Binding a strand edge on fowlpox virus uracil-DNA glycosylase

This site on fowlpox virus uracil-DNA glycosylase posed a mixed chemical problem: an exposed strand offered backbone hydrogen bonds, while the helices on either side presented greasy side chains interspersed with charges.

Target sequence: MKTLKLNNWPYPIEYHEDWENIINHISDVIEETGPWLLEENTSPSHENIFKQLKQSLKDKRVCIVGIDPYPTDATGVPFESPDFSKKTIKAIAENISRRYNVRLFKNYNFLFVEGVLAWNYYLSCREGETKSHKIFWERLADVFINHIAAYVSVFYFLGKSDFSNFRSILNSPTTVVVGYHPAARNRQFDTDETFEIVNTLLELKNEPRINWVQGFEI

Starting minibinder: MTKEELKEKNLKEFDELIKKVEDAPDPPVVLAHVNEDGTFSYEVIGVDPSDPESVARMEEQYEQFKRENQ

A model of the two together, with the target as the first chain:
Amino acid sequence: MKTLKLNNWPYPIEYHEDWENIINHISDVIEETGPWLLEENTSPSHENIFKQLKQSLKDKRVCIVGIDPYPTDATGVPFESPDFSKKTIKAIAENISRRYNVRLFKNYNFLFVEGVLAWNYYLSCREGETKSHKIFWERLADVFINHIAAYVSVFYFLGKSDFSNFRSILNSPTTVVVGYHPAARNRQFDTDETFEIVNTLLELKNEPRINWVQGFEI
Amino acid sequence: MTKEELKEKNLKEFDELIKKVEDAPDPPVVLAHVNEDGTFSYEVIGVDPSDPESVARMEEQYEQFKRENQ
């Protein structure tokens, strides 16, 4: 774990060594734009905005992409909901539970799933306002995604609209799975089996399957 | 082709890709490859995960895309 200290951002930024090749670019953008974020109440809180950089990359095969953090109570870990109150992660947990016959659980967190990187495309939003920081993060979002693309074999989007905001991936060879959004109309997500399509593609690439049930907290 | 022409071509190709993904009746798989000239090639594969024949067709299309874009 390494630390980036900046002049215009009051919180030391902890990052895994796998991010080193882009850390100077990240530093330059944050020094310029960070003060604007400090003037707002954000989700996650300011000290947690860069928490997702603490994740390693060399051990990852799949990146599951969220567009931005929960508008309230985001922790800095994508999809994470410590009190299991957020509808998105609840729907995800219920789908995986049904698919793989897990009968009892208290929570679900992708952080426990070996080989999976959970990533928010925009690292923050103004508290209560989804997608409100698109303009701040567009300069870095492509830098992050292109860096991640060197490590993972599959990008996984939960929803077609999430994919259509995602132009960065076309700068490198990619394989993408697009499922239904957890809030999709007509309950289309309830029967979505794209978690298994990710595994089929990994097998075709001669890579280990993802054990999606590892994310459960019992 | 100029850098500006390449950028415009790639943006148009990406807009077409988005339309194919939005129009797909089943959850799509997208395969993309960046060509030596900086353009990209892609395929959108509709997959019904509950249908073994649909999955087998996706596997065949994956292998063909890989062969064609090595």

The binder had 70 residues, so every residue numbered 160 or above below belongs to the target. Each variant was built on the best design so far, called the template, and compared with it. Nothing was measured: the complexes were predicted, and each outcome came from a computed assessment of the interface.

1. E22G with V30I underperformed badly in silico. In the template, Glu22 made a backbone hydrogen bond to Lys160, and Val30 paired with Val176 on the target's strand. The variant could not be placed reliably, leaving no contacts to compare. Glycine may have loosened the end of the binder's first helix.

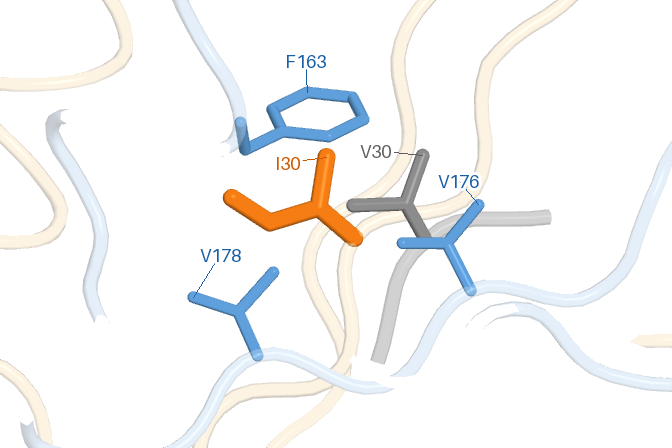
V30I near target Phe163, Val176 and Val178, with the old side chain gray, the new one orange and target residues blue. Here and below, any dashes link polar atoms that lie close in one sampled model; some don't hold up in repeat predictions, and the text doesn't count them.

2. F14Y and L17M left predicted affinity about the same. Phe14 had rested against Phe166, Arg167 and Leu170, whereas Tyr14 met Ser168 and Ile169, hydrogen bonding to the latter's backbone. Met17 kept Phe163 and added Ile169, but Phe40 lost Leu170. Gains and losses may have cancelled, and the template stayed.

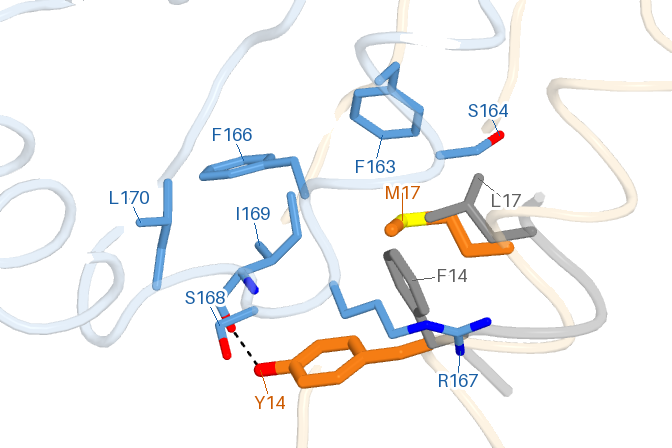
F14Y and L17M beside target Phe163, Arg167, Ile169 and Leu170.

3. The predicted effect of E22G, V30I and P49M was negative. Gly22 lost the hydrogen bond to Lys160, although Ile30 added packing against Phe163 and Val176. Met49 kept proline's partners, reached Glu196 and made a backbone hydrogen bond to Glu193. Only P49M separated this from variant 1, so methionine apparently softened the damage.

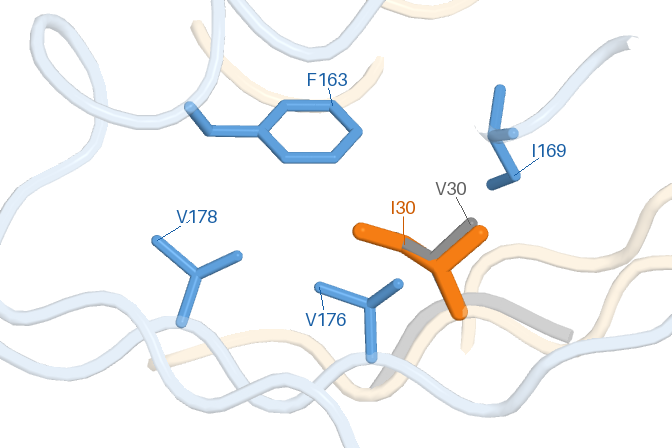
V30I among target Phe163, Ile169, Val176 and Val178.

4. With L31N, M58W and Y62E, predicted affinity was far lower, and no dependable binding mode emerged. Leu31 had touched Thr175, while Met58 and Tyr62 covered Thr200, Leu201, Leu204 and Lys205. A bulky indole and a carboxylate may have suited that leucine patch poorly, but no swap could be singled out.

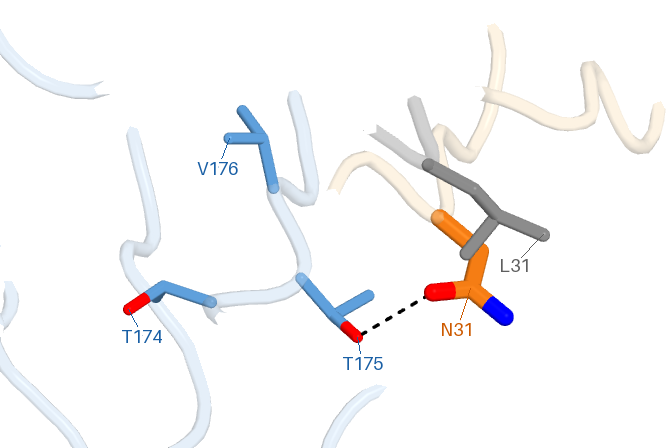
L31N opposite target Thr174, Thr175 and Val176.

5. I18H, L31Q and E63W performed on a par with the template in silico and were not kept. Ile18 had contacted Ser164; His18 added hydrogen bonds to Arg167 and the backbones of Phe163 and Phe166. Trp63 settled against Leu204. Meanwhile, Gln31 only grazed Thr175 and Val34 lost Asn171 and Ser172, perhaps offsetting those gains.

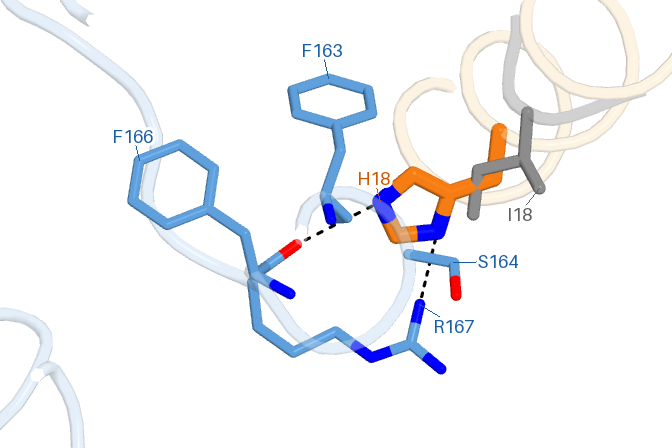
I18H with target Phe163, Ser164, Phe166 and Arg167.

6. L17M, P27R and Y62E had a strongly negative predicted effect, yielding no trustworthy complex. Pro27 had lain against Tyr180 and Thr194, and Tyr62 against Leu204 and Lys205. Since variant 2 tolerated Met17, suspicion fell on replacing those two rings with charged side chains.

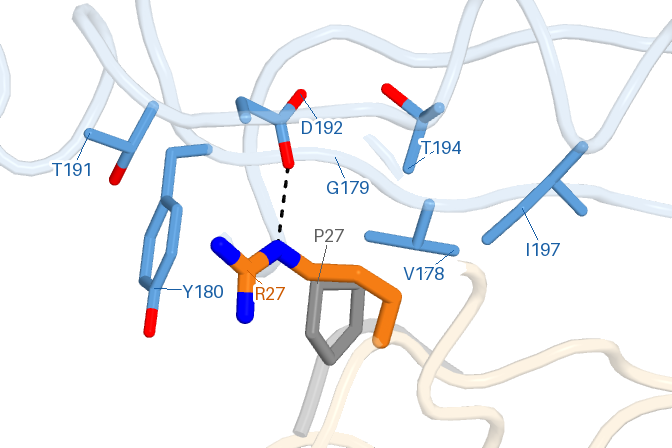
P27R near target Tyr180, Asp192, Thr194 and Ile197.

7. Predicted affinity was much lower for P28W, L31K and P49H, and the binder's position was uncertain. Pro28 had paired with Val178, Leu31 had met Thr175, and Pro49 had touched Glu193 and Ile197. Two drastic swaps in one strand may have upset its pairing.

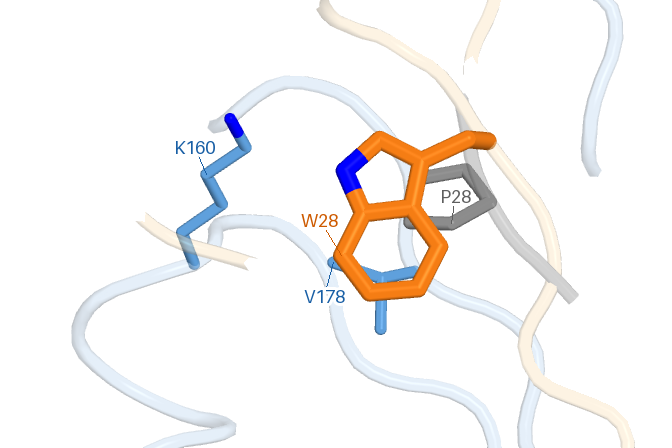
P28W beside target Lys160 and Val178.

8. V29I, F40M and M58Y underperformed by a wide margin in silico. Ile29 added Ile197, Met40 added Ile169, and Tyr58 exchanged Thr200 for Leu204. However, Val47 lost Ile197, Pro49 lost Glu193 and Glu59 lost Thr200. Extra bulk may have displaced these neighbors, though the contacts hardly explained so large a drop.

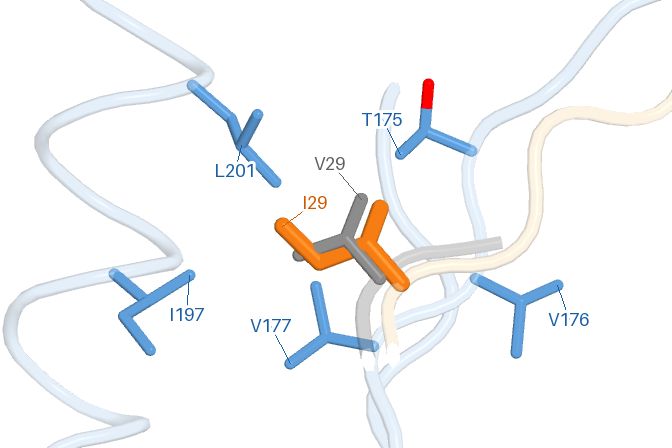
V29I facing target Val177, Ile197 and Leu201.

9. A32I with Y62F outperformed the template in silico. Ile32 preserved alanine's backbone pairing with Thr174 and also packed against it. Phe62 retained Leu204 and Lys205 and gained Leu201. Better nonpolar coverage was a plausible reason, with credit belonging to the pair. Both swaps entered the template.

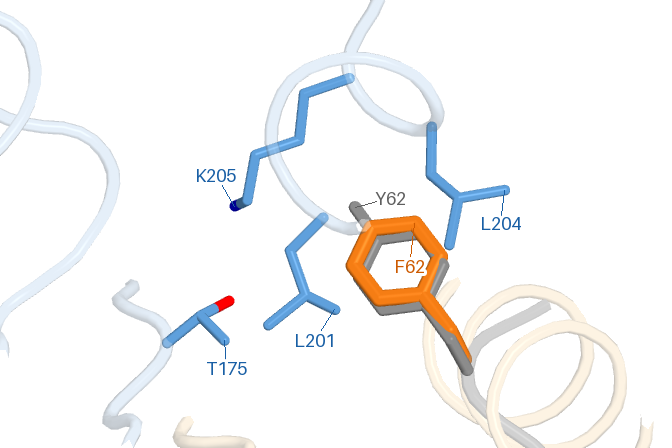
Y62F against target Leu201, Leu204 and Lys205.

10. For L11D, V30I and P49M, the predicted effect was slightly positive. Leu11 had scarcely reached Ile169, whereas Asp11 formed a salt bridge with Arg167, already the partner of Asp15. Ile30 extended to Phe163 while staying paired with Val176. Met49, which unlike proline has an amide hydrogen, gained a backbone hydrogen bond to Glu193. All three were carried forward.

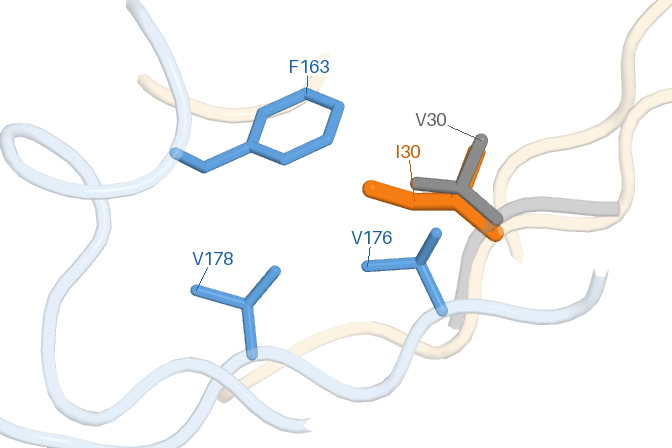
V30I alongside target Phe163, Val176 and Val178.

11. E22D, D48Y and M58N made little difference to predicted affinity. Asp22 made a backbone hydrogen bond to Lys160. Tyr48 removed a negative charge near Glu193, contacted Tyr180 and hydrogen bonded to Thr191. But Asn58 gave up Thr200, and Met49 came away from Glu193 and Ile197. The trade appeared even, and the template stood.

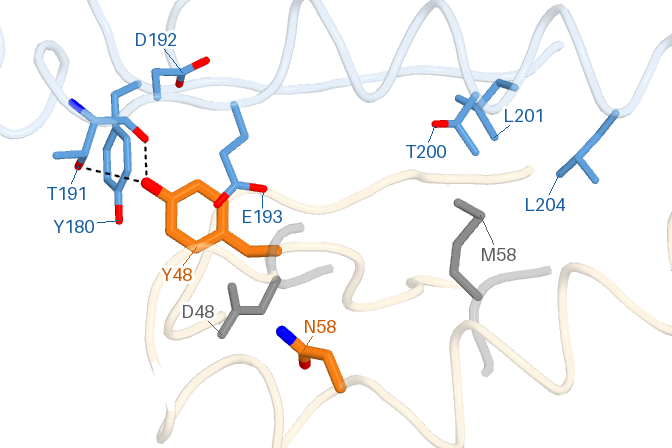
D48Y and M58N with target Tyr180, Thr191, Glu193 and Thr200.

12. P27L, I32S and M49R sent predicted affinity far lower, with no credible docked arrangement. Pro27 had touched Thr194, Ile32 had covered Ile169 and Thr174, and Met49 had lain along Glu193 and Ile197. Lost hydrophobic packing could have outweighed any attraction between arginine and Glu193.

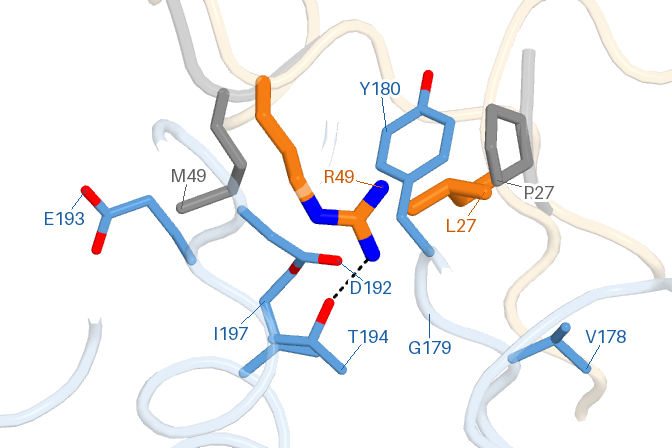
M49R and P27L near target Glu193, Thr194 and Ile197, with the old binder overlaid on the new pose.

13. A24I, F40V and E59K gave higher predicted affinity and joined the template. Each position kept its partner: Ile24 its backbone hydrogen bond to Lys160, Val40 its contact with Leu170, and Lys59 its contact with Leu204. Met49 gained Glu196, but the contacts offered little explanation. Lysine might have suited a target helix bearing Glu193 and Glu196.

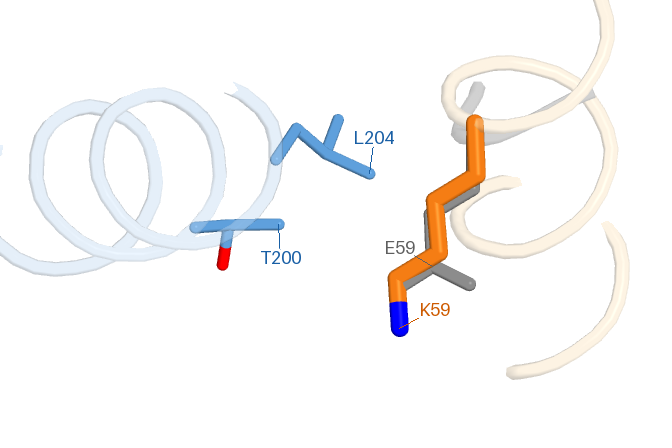
E59K beside target Thr200 and Leu204.

14. The predicted effect of L17I and F62Y was neutral, and neither was retained. Ile17 still met Phe163, while Tyr62 kept Leu204 and Lys205 but lost Leu201. Either aromatic ring therefore seemed acceptable at position 62 in this background.

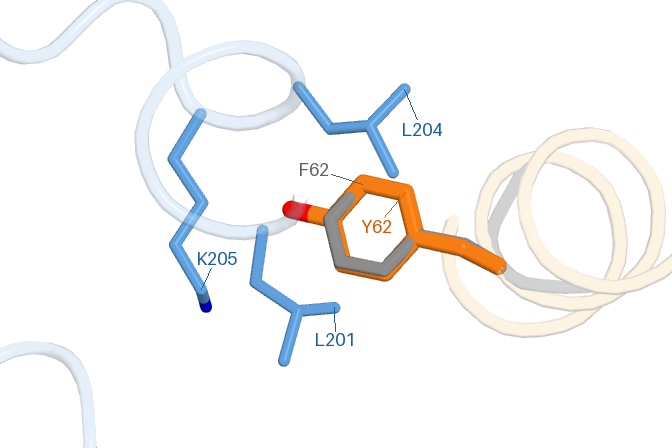
F62Y next to target Leu201, Leu204 and Lys205.

15. E13T, L17I and P25N roughly matched the template in silico, without replacing it. Thr13 lost a marginal contact with Leu170, and Asn25, like proline, merely brushed Tyr180. Ile17 slipped off Phe163 this time, suggesting that this contact was dispensable.

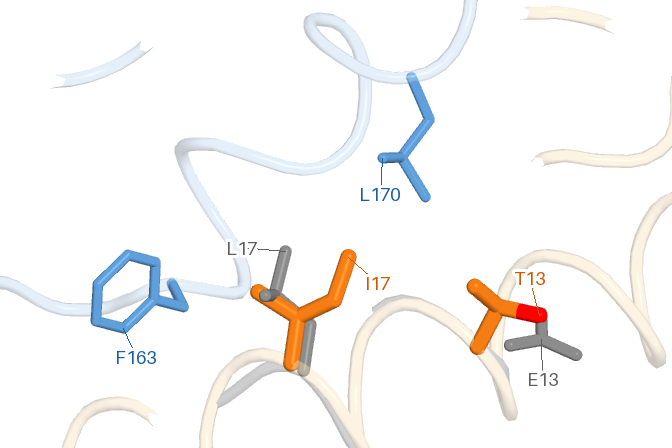
L17I and E13T near target Phe163 and Leu170.

16. I30W, I32Q and F62L underperformed severely in silico. Both backbone pairings survived, but Trp30 lost Phe163, Gln32 left Ile169 and Leu170 for Arg167, and Leu62 only skimmed Leu201 and Leu204. The Asp15 salt bridge to Arg167 also vanished. Strand pairing was apparently insufficient without well-fitted side chains around it.

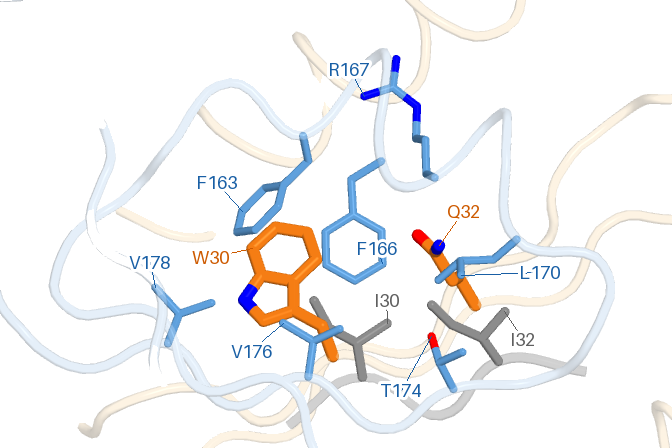
I32Q and I30W among target Phe163, Arg167, Leu170, Thr174 and Val176.

17. After P27Q, P28V and V29M, predicted affinity was lower. Gln27 reached further than proline, hydrogen bonding to the backbones of Glu193 and Thr194. Val28 stayed paired with Val178 but lost Lys160, and Met29 kept Leu201. Removing consecutive prolines may have cost more in rigidity than the new bonds repaid.

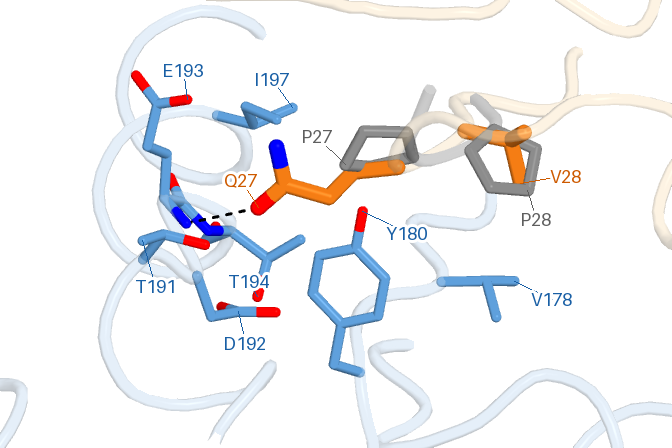
P27Q and P28V with target Val178, Tyr180, Glu193 and Thr194.

18. P27V, P28W and M58K had a large negative predicted effect, and the complex could not be modelled with confidence. The prolines had contacted Thr194, Ile197, Lys160 and Val178, and Met58 had covered Thr200 and Leu204. A looser entry into the strand was again plausible, though tryptophan's bulk or lysine's charge could have contributed.

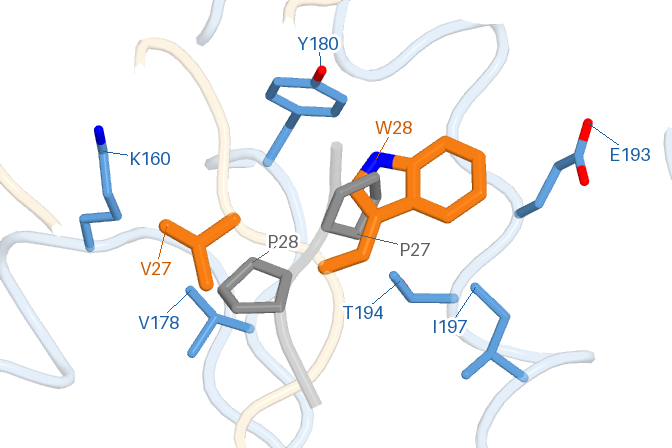
P28W and P27V near target Lys160, Val178, Thr194 and Ile197.

Variant 13 was the best overall, combining L11D, A24I, V30I, A32I, F40V, P49M, E59K and Y62F. It far outperformed the starting design in silico, with a confidently predicted interface.

Final sequence: MTKEELKEKNDKEFDELIKKVEDIPDPPVILIHVNEDGTVSYEVIGVDMSDPESVARMKEQFEQFKRENQ

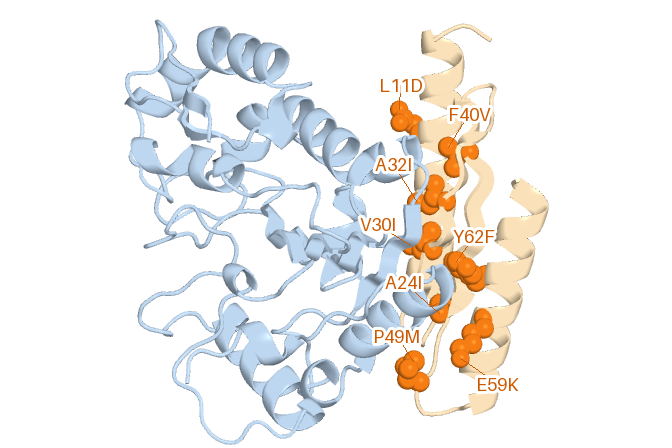
The whole final complex, with the target pale blue, the binder pale orange and side chains that differ from the start as orange spheres.

For this target, the predictions favored a binder strand paired through positions 28, 30 and 32 with Val178, Val176 and Thr174. Isoleucines at 30 and 32 extended that pairing into packing against Phe163, Ile169 and Leu170. On one flank, the preferred design covered Phe163 with Phe14 and aliphatic neighbors and offered Arg167 aspartates at 11 and 15. On the other, it placed methionine at 49 against Ile197, valine at 29 against Leu201, and an aromatic ring at 62 over Leu204 and Lys205.

The predictions disfavored variants that replaced Pro27 or Pro28, or that carried glycine at 22, tryptophan at 30, polar residues at 32, aromatics or lysine at 58, or a nonaromatic residue at 62. Those swaps all came in combinations, so each warning remains an inference. Extra hydrogen bonds brought no predicted advantage when existing packing was lost along the way.